Side-chain requirements of a minibinder for YbeY

The target was YbeY, an endoribonuclease from a Chloroflexaceae bacterium. Its binding site spanned a strand surface carrying His5, Glu37, Phe41, Phe67 and Asp87, flanked by a helix bearing Tyr51 and Tyr55 and another bearing Phe76 and Leu79.

Target sequence: MVGVHVAPSVDSAVDLPLIQRTVALVLKYECVGEPIEVGVFVADDTALQQYNRLYRGIDAPTDVLSFVNDTDETPFQSLSRYRYLGDLALSYERVQAQATQYGHAVERELAYLVTHGMLHLLGYDHERDEAEANLMRSHEEAIMHLLGLSRLASDSDSFALSP

Starting binder, 69 residues: SSAAEERALARFLAFLDRKVAEGKITEGQKEALFKRFKRFLDHLVIMGQKPESVLRQGIERVEEIIAEQ

In silico complex, binder last:
């Protein structure tokens, strides 16, 4: 179960089905067979800067933050069969800016940030050592390929789309 | 962290206490639901929603969960 919340300040049509499909595919690829609950909060740079300041002590914008649920869910399991994994917050302004900067579709960047945040919720870490970073990157690439959203060459280069 | 947020937290807790008294949820379930609501309140207020609106959403969600039992 994926709860998607879009801030009023986001005046663009956000591809909600893509977010839901991306989360489902990450869970499937990572062999998570149990019912999962995740919150996805689509906001702007101002909101993500507030998150970053309050929770990380960094007063700067960021593109995505993951809020891992590390509480014991045993009492909740008799009330809901879904395991609450945690939440993602992302800046749609950063999605749009990064898609332009990297020369690919907004949908590709949105799916990438959701994939990245989901892997963090599942315990992947890219800051500890190079082997862990490479593993996480390989999983990101595989998931993006399965979505049909593999990276594209710049607008001046030849490239191939993968379905 | 605002007075409106604190009022919403207190009202949600009172709602959960009533559900415990009615036998609809346990104390452990109340604690889990309160932690989740506190997290959702923080997120949605940062996104620009009013605490009163978030309270209504939280109550509706808990009532949906109970009804599905």
């Amino acid at each position: 179960m994926v709860g998607v919340h879009v801030a009023p300040s986001v005046d663009s049509a956000v591809d909600l089905p893509l977010i839901q499909r991306t989360v489902a595919l990450v869970l499937k690829y990572e062999c998570v067979g149990e019912p999962i609950e995740v919150g996805v909060f689509v906001a702007d740079d101002t909101a993500l800067q507030q998150y970053n300041r309050l929770y990380r002590g960094i007063d700067a914008p960021t593109d995505v933050l993951s809020f891992v649920n590390d509480t014991d869910e045993t009492p909740f399991q008799s009330l809901s069969r879904y395991r609450y994994l945690g939440d993602l917050a992302l800046s749609y302004e950063r999605v749009q800016a990064q898609a332009t900067q990297y020369g690919h579709a907004v949908e590709r960047e949105l799916a990438y940030l959701v994939t990245h945040g989901m892997l963090h919720l599942l315990g992947y870490d890219h800051e500890r050592d190079e082997a862990e970073a490479n593993l996480m990157r390989s999983h990101e690439e595989a998931i993006m390929h399965l979505l049909g959203l593999s990276r594209l060459a710049s607008d001046s280069d030849s490239f191939a789309l993968s379905p | 962290s605002s007075a409106a947020e604190e009022r919403a937290l207190a009202r949600f807790l009172a709602f959960l206490d009533r559900k415990v008294a009615e036998g609809k949820i346990t104390e452990g379930q109340k604690e889990a639901l309160f932690k989740r609501f506190k997290r959702f309140l923080d997120h949605l207020v940062i996104m620009g929603q009013k605490p009163e609106s978030v309270l209504r959403q939280g109550i509706e969600r808990v009532e949906e969960i109970i009804a599905e039992q």

All structures and binding effects described here were predicted by computation, not observed in experiments.

The binder met the target mainly through its second helix, with further contacts from its third. Each variant was built on the current lead, the best design up to that point, and compared with it.

Under p.Leu33Ile, predicted binding to the target was preserved. Leucine and isoleucine in this second-helix position both rested against the target's Phe76 and Leu79, so the patch apparently accepted either branching pattern. Nearby, binder Arg36 lost its salt bridge to target Glu73. The starting design remained the current lead.

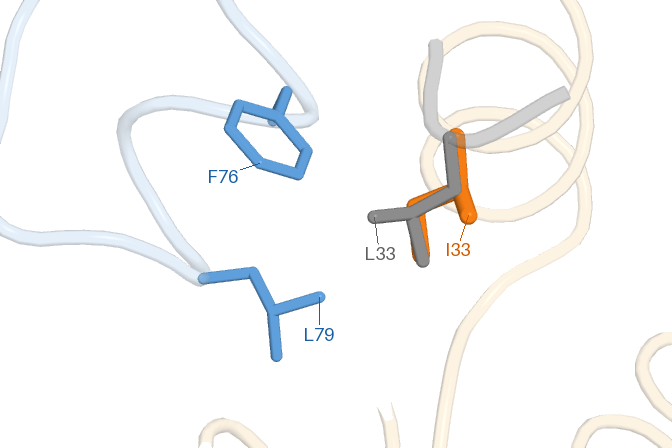
Binder p.Leu33Ile beside target Phe76 and Leu79, with the old side chain in gray, the new in orange and target residues in blue. Throughout, dashed lines are the polar contacts of just the one model drawn; the description keeps to bonds found in a majority of the models.

In the p.Arg39Asp mutant, predicted binding was greatly diminished. Binder Arg39, in the second helix, had formed a salt bridge with target Asp87 and hydrogen bonds to Tyr84 and the Phe67 backbone. The mutant had no reliable pose, but a short, negative side chain facing Asp87 plausibly replaced attraction with repulsion. It was discarded.

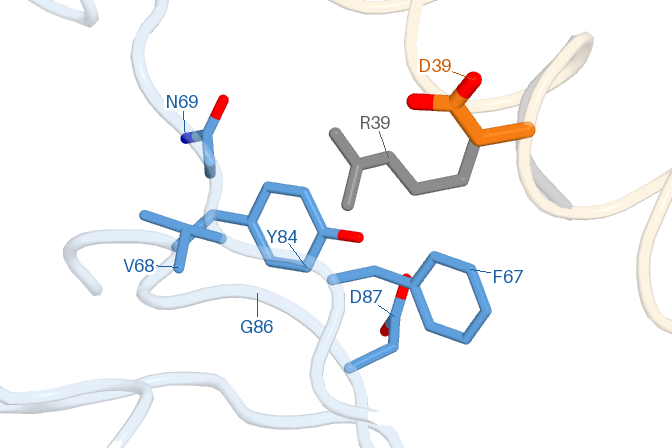
Binder p.Arg39Asp laid onto the earlier pose, near target Phe67, Tyr84 and Asp87.

For p.Leu44Ala + p.Ile65Phe, the computed verdict was a large loss. Binder Leu44 had lain against target His5 and Phe41, and Ile65, in the third helix, against Leu79. The variant could not be placed with confidence and was dropped. One mutation removed hydrophobic surface and the other added bulk, and their effects could not be separated here.

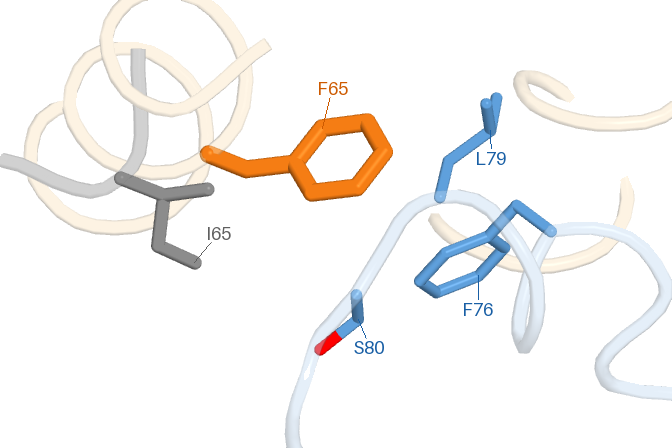
The p.Ile65Phe site of the double mutant, with target Phe76, Leu79 and Ser80.

When p.Leu44Ile was modeled, the complex was stabilized. Isoleucine kept leucine's partners, target His5 and Phe41, while binder Gln49 newly touched target Pro8. A small adjustment in fit may have helped, though the contacts at position 44 did not explain the gain. This variant became the current lead.

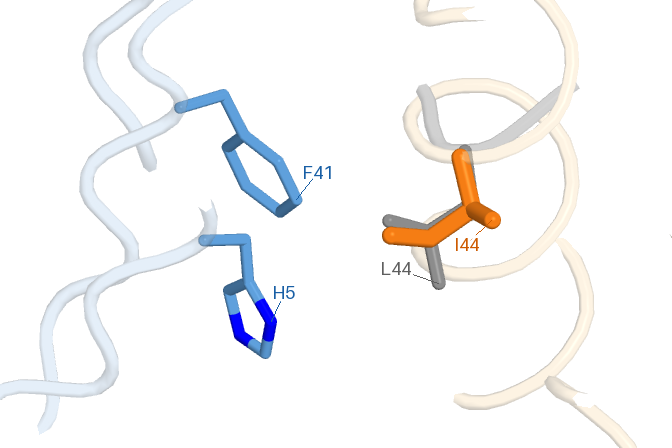
Binder p.Leu44Ile with target His5 and Phe41.

On its own, p.Ile65Phe was expected to lower affinity sharply. In the current lead, binder Ile65 touched target Phe76 and Leu79, whereas phenylalanine touched Ser78 and Leu79. The rigid ring probably fitted this hydrophobic patch less well than a compact aliphatic group, which might also have contributed to the earlier double mutant's loss. Ile65 was kept.

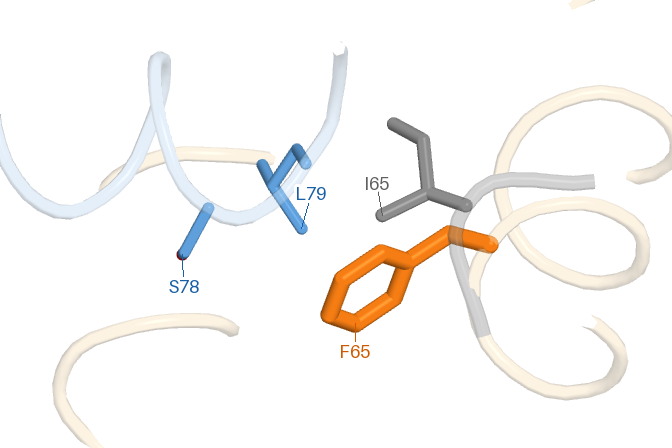
Binder p.Ile65Phe with target Ser78 and Leu79, the old binder laid onto the new pose.

With p.Ile46Phe, the complex was predicted to form less readily. Binder Ile46, late in the second helix, had nestled against target Ala47 and Tyr51. Phenylalanine kept Tyr51 but exchanged Ala47 for Leu54, suggesting that the smaller side chain better matched the space beside alanine. The mutation was not retained.

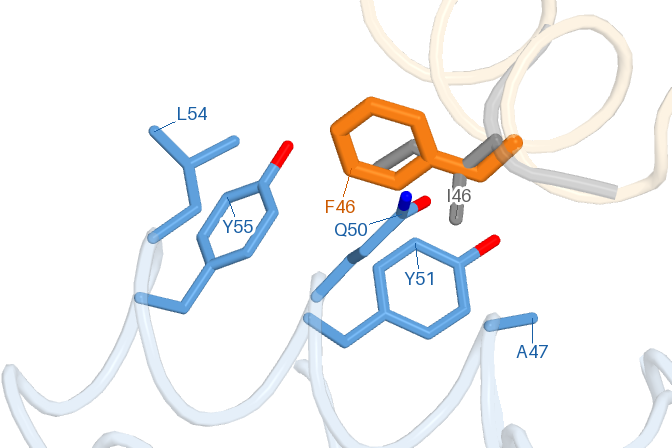
Binder p.Ile46Phe among target Ala47, Gln50, Tyr51, Leu54 and Tyr55.

Predicted binding under p.Ile44Leu + p.Gln57Phe was severely impaired. Restored Leu44 met target His5 and Phe41, just as isoleucine had. Binder Gln57, in the third helix, had only grazed His5, and phenylalanine found no lasting partner. The pair undid an earlier gain and added a ring with no evident role, but the contacts did not account for so large a loss. The current lead stood.

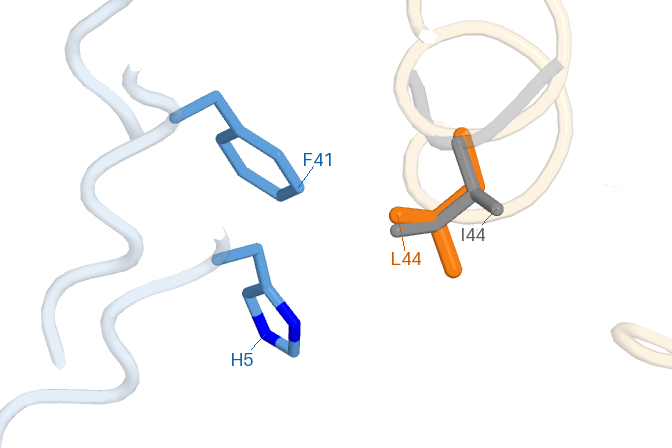
The p.Ile44Leu site of the double mutant, with target His5 and Phe41.

The p.Arg36Lys mutant showed greatly diminished binding in the model. Binder Arg36, in the second helix, had formed salt bridges with target Glu37 and Glu73 while lying against Phe76 and Tyr84. Lysine preserved the charge yet gave no dependable pose. Arginine's flat guanidinium group can share hydrogen bonds among acids and stack on rings, and this site probably needed that versatility. Arg36 stayed.

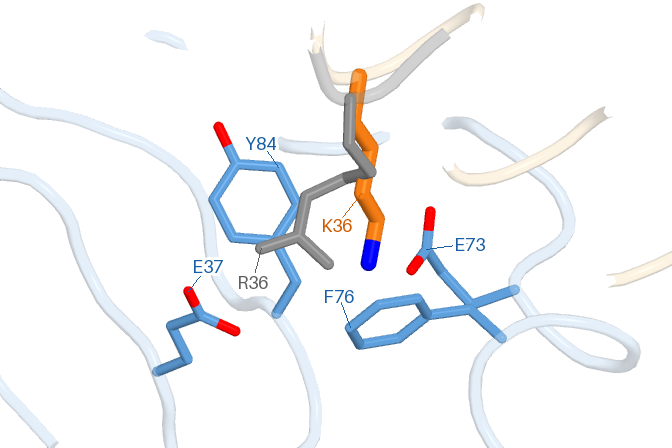
Binder p.Arg36Lys laid onto the earlier pose, with target Glu37, Glu73, Phe76 and Tyr84.

The computed verdict on p.Gln29Tyr + p.Arg36Val was a large loss. Binder Gln29, early in the second helix, had hydrogen-bonded to target Ser78 and touched Leu79. Valine at position 36 could supply none of arginine's salt bridges. Given the lysine result, losing arginine was a plausible cause, but no trustworthy pose emerged and tyrosine could also have contributed. Both mutations were discarded.

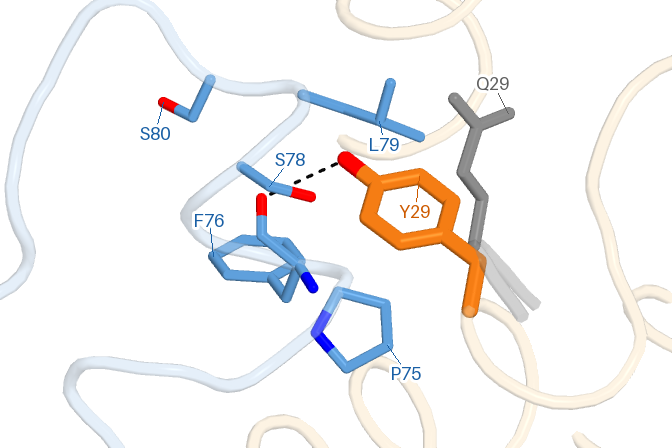
The p.Gln29Tyr site of the double mutant, near target Pro75, Phe76, Ser78 and Leu79.

When p.Arg61Ile was modeled, the complex was strongly destabilized. Binder Arg61, in the third helix, had only brushed target Met1, Glu37 and Ser80. Isoleucine made no persistent contact, although binder Gln29 gained one with target Pro75. Such light contacts explained little, but a positive charge near Glu37 may have mattered more than they suggested. Arginine was retained.

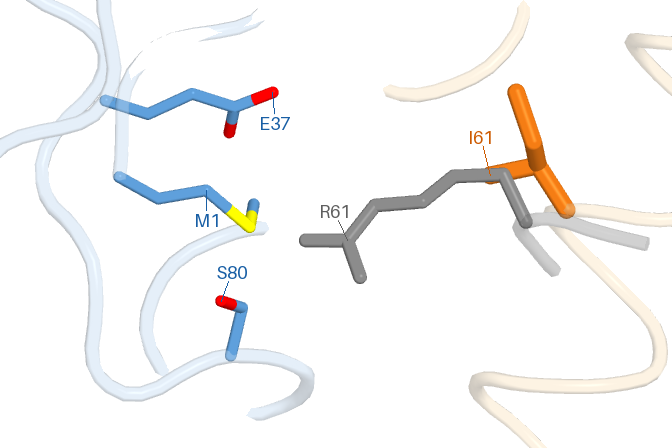
Binder p.Arg61Ile with target Met1, Glu37 and Ser80.

The mutation p.His43Tyr was expected to lower affinity. Binder His43, in the second helix, sat among target Phe41, Tyr51, Phe67 and Asp87. Tyrosine kept these neighbors and the backbone hydrogen bond to Tyr51, but lost the side-chain hydrogen bonds to Tyr51 and Asp87. Binder Arg39 also lost its bond to the Phe67 backbone, and Leu33 slipped off target Leu79. The pocket may have accommodated tyrosine's extra length and unpaired hydroxyl poorly. The current lead was unchanged.

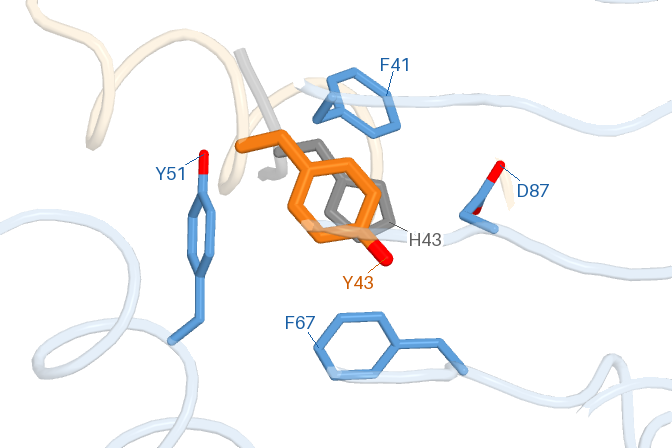
Binder p.His43Tyr among target Phe41, Tyr51, Phe67 and Asp87.

With p.Gln29Tyr + p.Gln69Tyr, the complex was predicted to form far less readily. Binder Tyr29 leaned on target Phe76 and Leu79 but lacked glutamine's hydrogen bond to Ser78. At the binder's C-terminus, Tyr69 pressed against Leu79, which glutamine had scarcely reached. Elsewhere, binder Asp42 gained a hydrogen bond to target Tyr55, but Leu33 lost Leu79 and Arg39 lost its salt bridge to Asp87. The rings may together have crowded Leu79 and shifted the binder. Neither was kept.

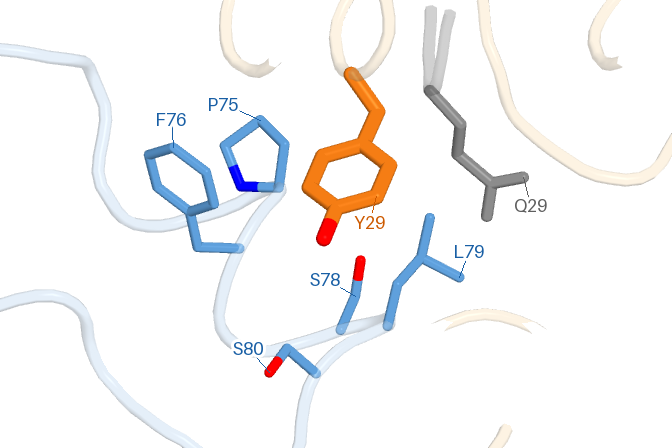
The p.Gln29Tyr site of this double mutant, near target Pro75, Phe76, Ser78 and Leu79.

Under p.Arg39Lys, predicted binding was preserved. Lysine still lay against target Tyr84, but lacked arginine's hydrogen bonds and its salt bridge to Asp87. Set beside the aspartate result, this suggested that a long, positive side chain mattered more here than any particular bond, unlike at position 36. With no clear gain, the current lead kept Arg39.

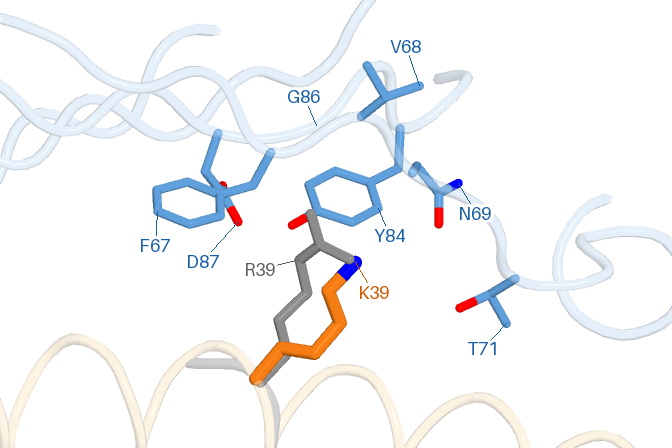
Binder p.Arg39Lys near target Phe67, Tyr84 and Asp87.

In the p.Arg61Tyr mutant, predicted binding was diminished. Where binder Arg61 had made only glancing contacts, tyrosine hydrogen-bonded to target Glu37 and rested against Glu37 and Phe76. That may explain why it cost less than isoleucine. Both neutral replacements fell short, however, consistent with a preference for positive charge near Glu37. The variant was set aside.

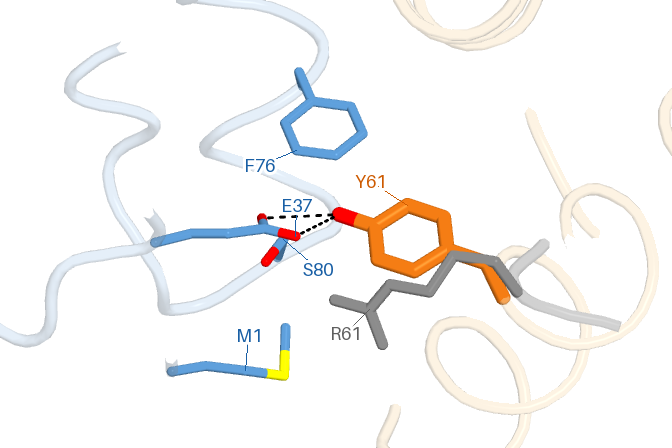
Binder p.Arg61Tyr with target Met1, Glu37, Phe76 and Ser80.

For p.His43Phe + p.Gln49Gly, the computed verdict was a gain. Binder Phe43 gave up histidine's side-chain hydrogen bonds and its contact with Asp87, but kept the backbone bond to Tyr51 and sat among target Phe41, Tyr51, Tyr55 and Phe67. In the following loop, Gly49 lost glutamine's contact with target Pro8. Binder Asp42 now reached target Leu54 and hydrogen-bonded to Tyr55, while Arg39 gained Tyr55 but lost its Phe67 backbone bond and its packing against Tyr84. A ring without a hydroxyl may have suited the aromatic pocket, and glycine may have eased the turn, but neither was tested alone. The pair became the current lead.

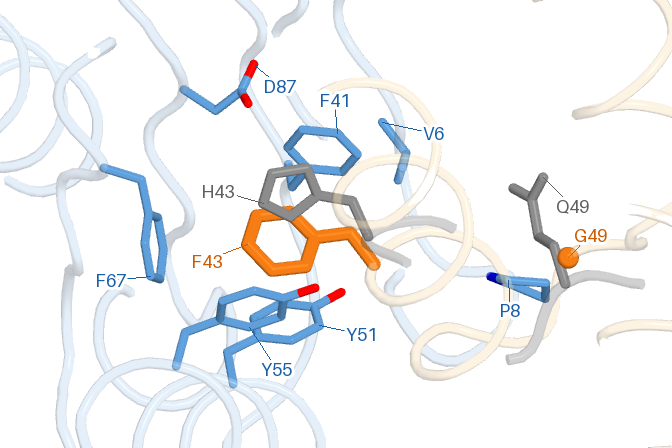
Binder p.His43Phe + p.Gln49Gly, with target Pro8, Phe41, Tyr51, Tyr55, Phe67 and Asp87.

When p.Ile44Leu was modeled in this background, the complex was stabilized. Position 44 again touched target His5 and Phe41 with either side chain, and binder Gln69 gained a contact with target Leu79. The contacts did not explain the reversed preference, though the changes at positions 43 and 49 had presumably altered which isomer fitted best. This variant became the current lead.

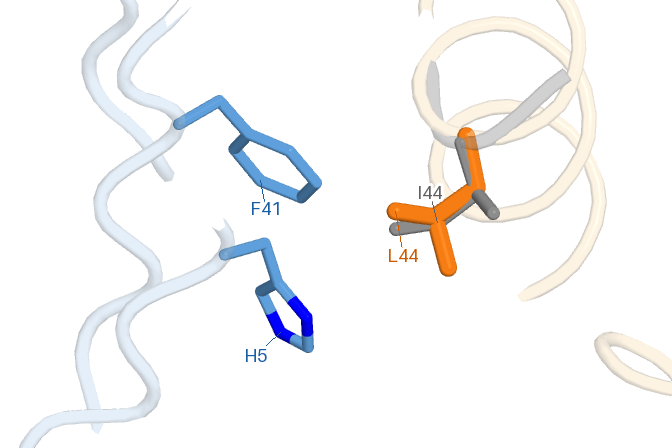
Binder p.Ile44Leu with target His5 and Phe41.

The mutation p.Arg11Glu was expected to leave affinity intact. Neither side chain at this first-helix position made sustained contact with the target, which probably explained why a charge reversal mattered so little. It was not carried forward.

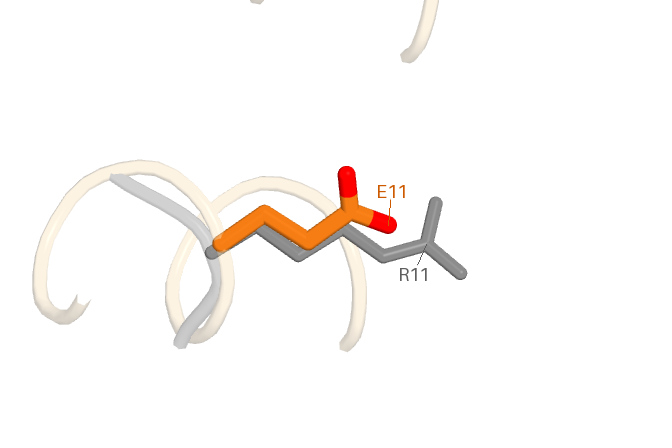
Binder p.Arg11Glu, with no target residue close enough to be drawn.

The best design overall carried p.His43Phe + p.Gln49Gly, with position 44 back at its original leucine. It was predicted to bind far better than the starting design, through a confidently modeled interface.

Final binder: SSAAEERALARFLAFLDRKVAEGKITEGQKEALFKRFKRFLDFLVIMGGKPESVLRQGIERVEEIIAEQ

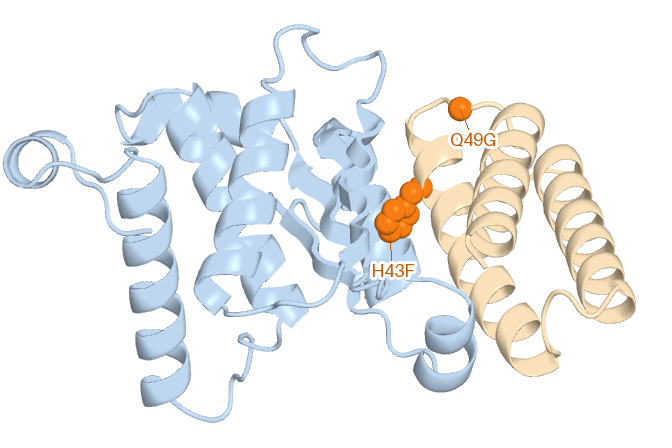
The final complex, with the target in pale blue, the binder in pale orange and side chains that differ from the start as orange spheres.

Taken together, the predictions favored a hydrophobic face on the binder's second helix. Phe43, introduced alongside Gly49, occupied the target's aromatic pocket, where tyrosine had done worse than histidine. Position 44 suited leucine or isoleucine against target His5 and Phe41, depending on its neighbors, and position 46 preferred isoleucine to phenylalanine. Binder Phe40 and Met47 also covered His5 and Phe41, but were never varied. Around target Phe76 and Leu79, the models favored aliphatic side chains at binder positions 33 and 65, with Gln29 hydrogen-bonding to target Ser78.

The target's acids called for positive partners in the predictions: arginine at binder positions 36 and 61 near Glu37, and arginine or lysine at position 39 near Asp87. The changes to avoid were replacing Arg36, even with lysine, removing the charge at position 61, placing an acid at position 39, and crowding target Leu79 with aromatic rings.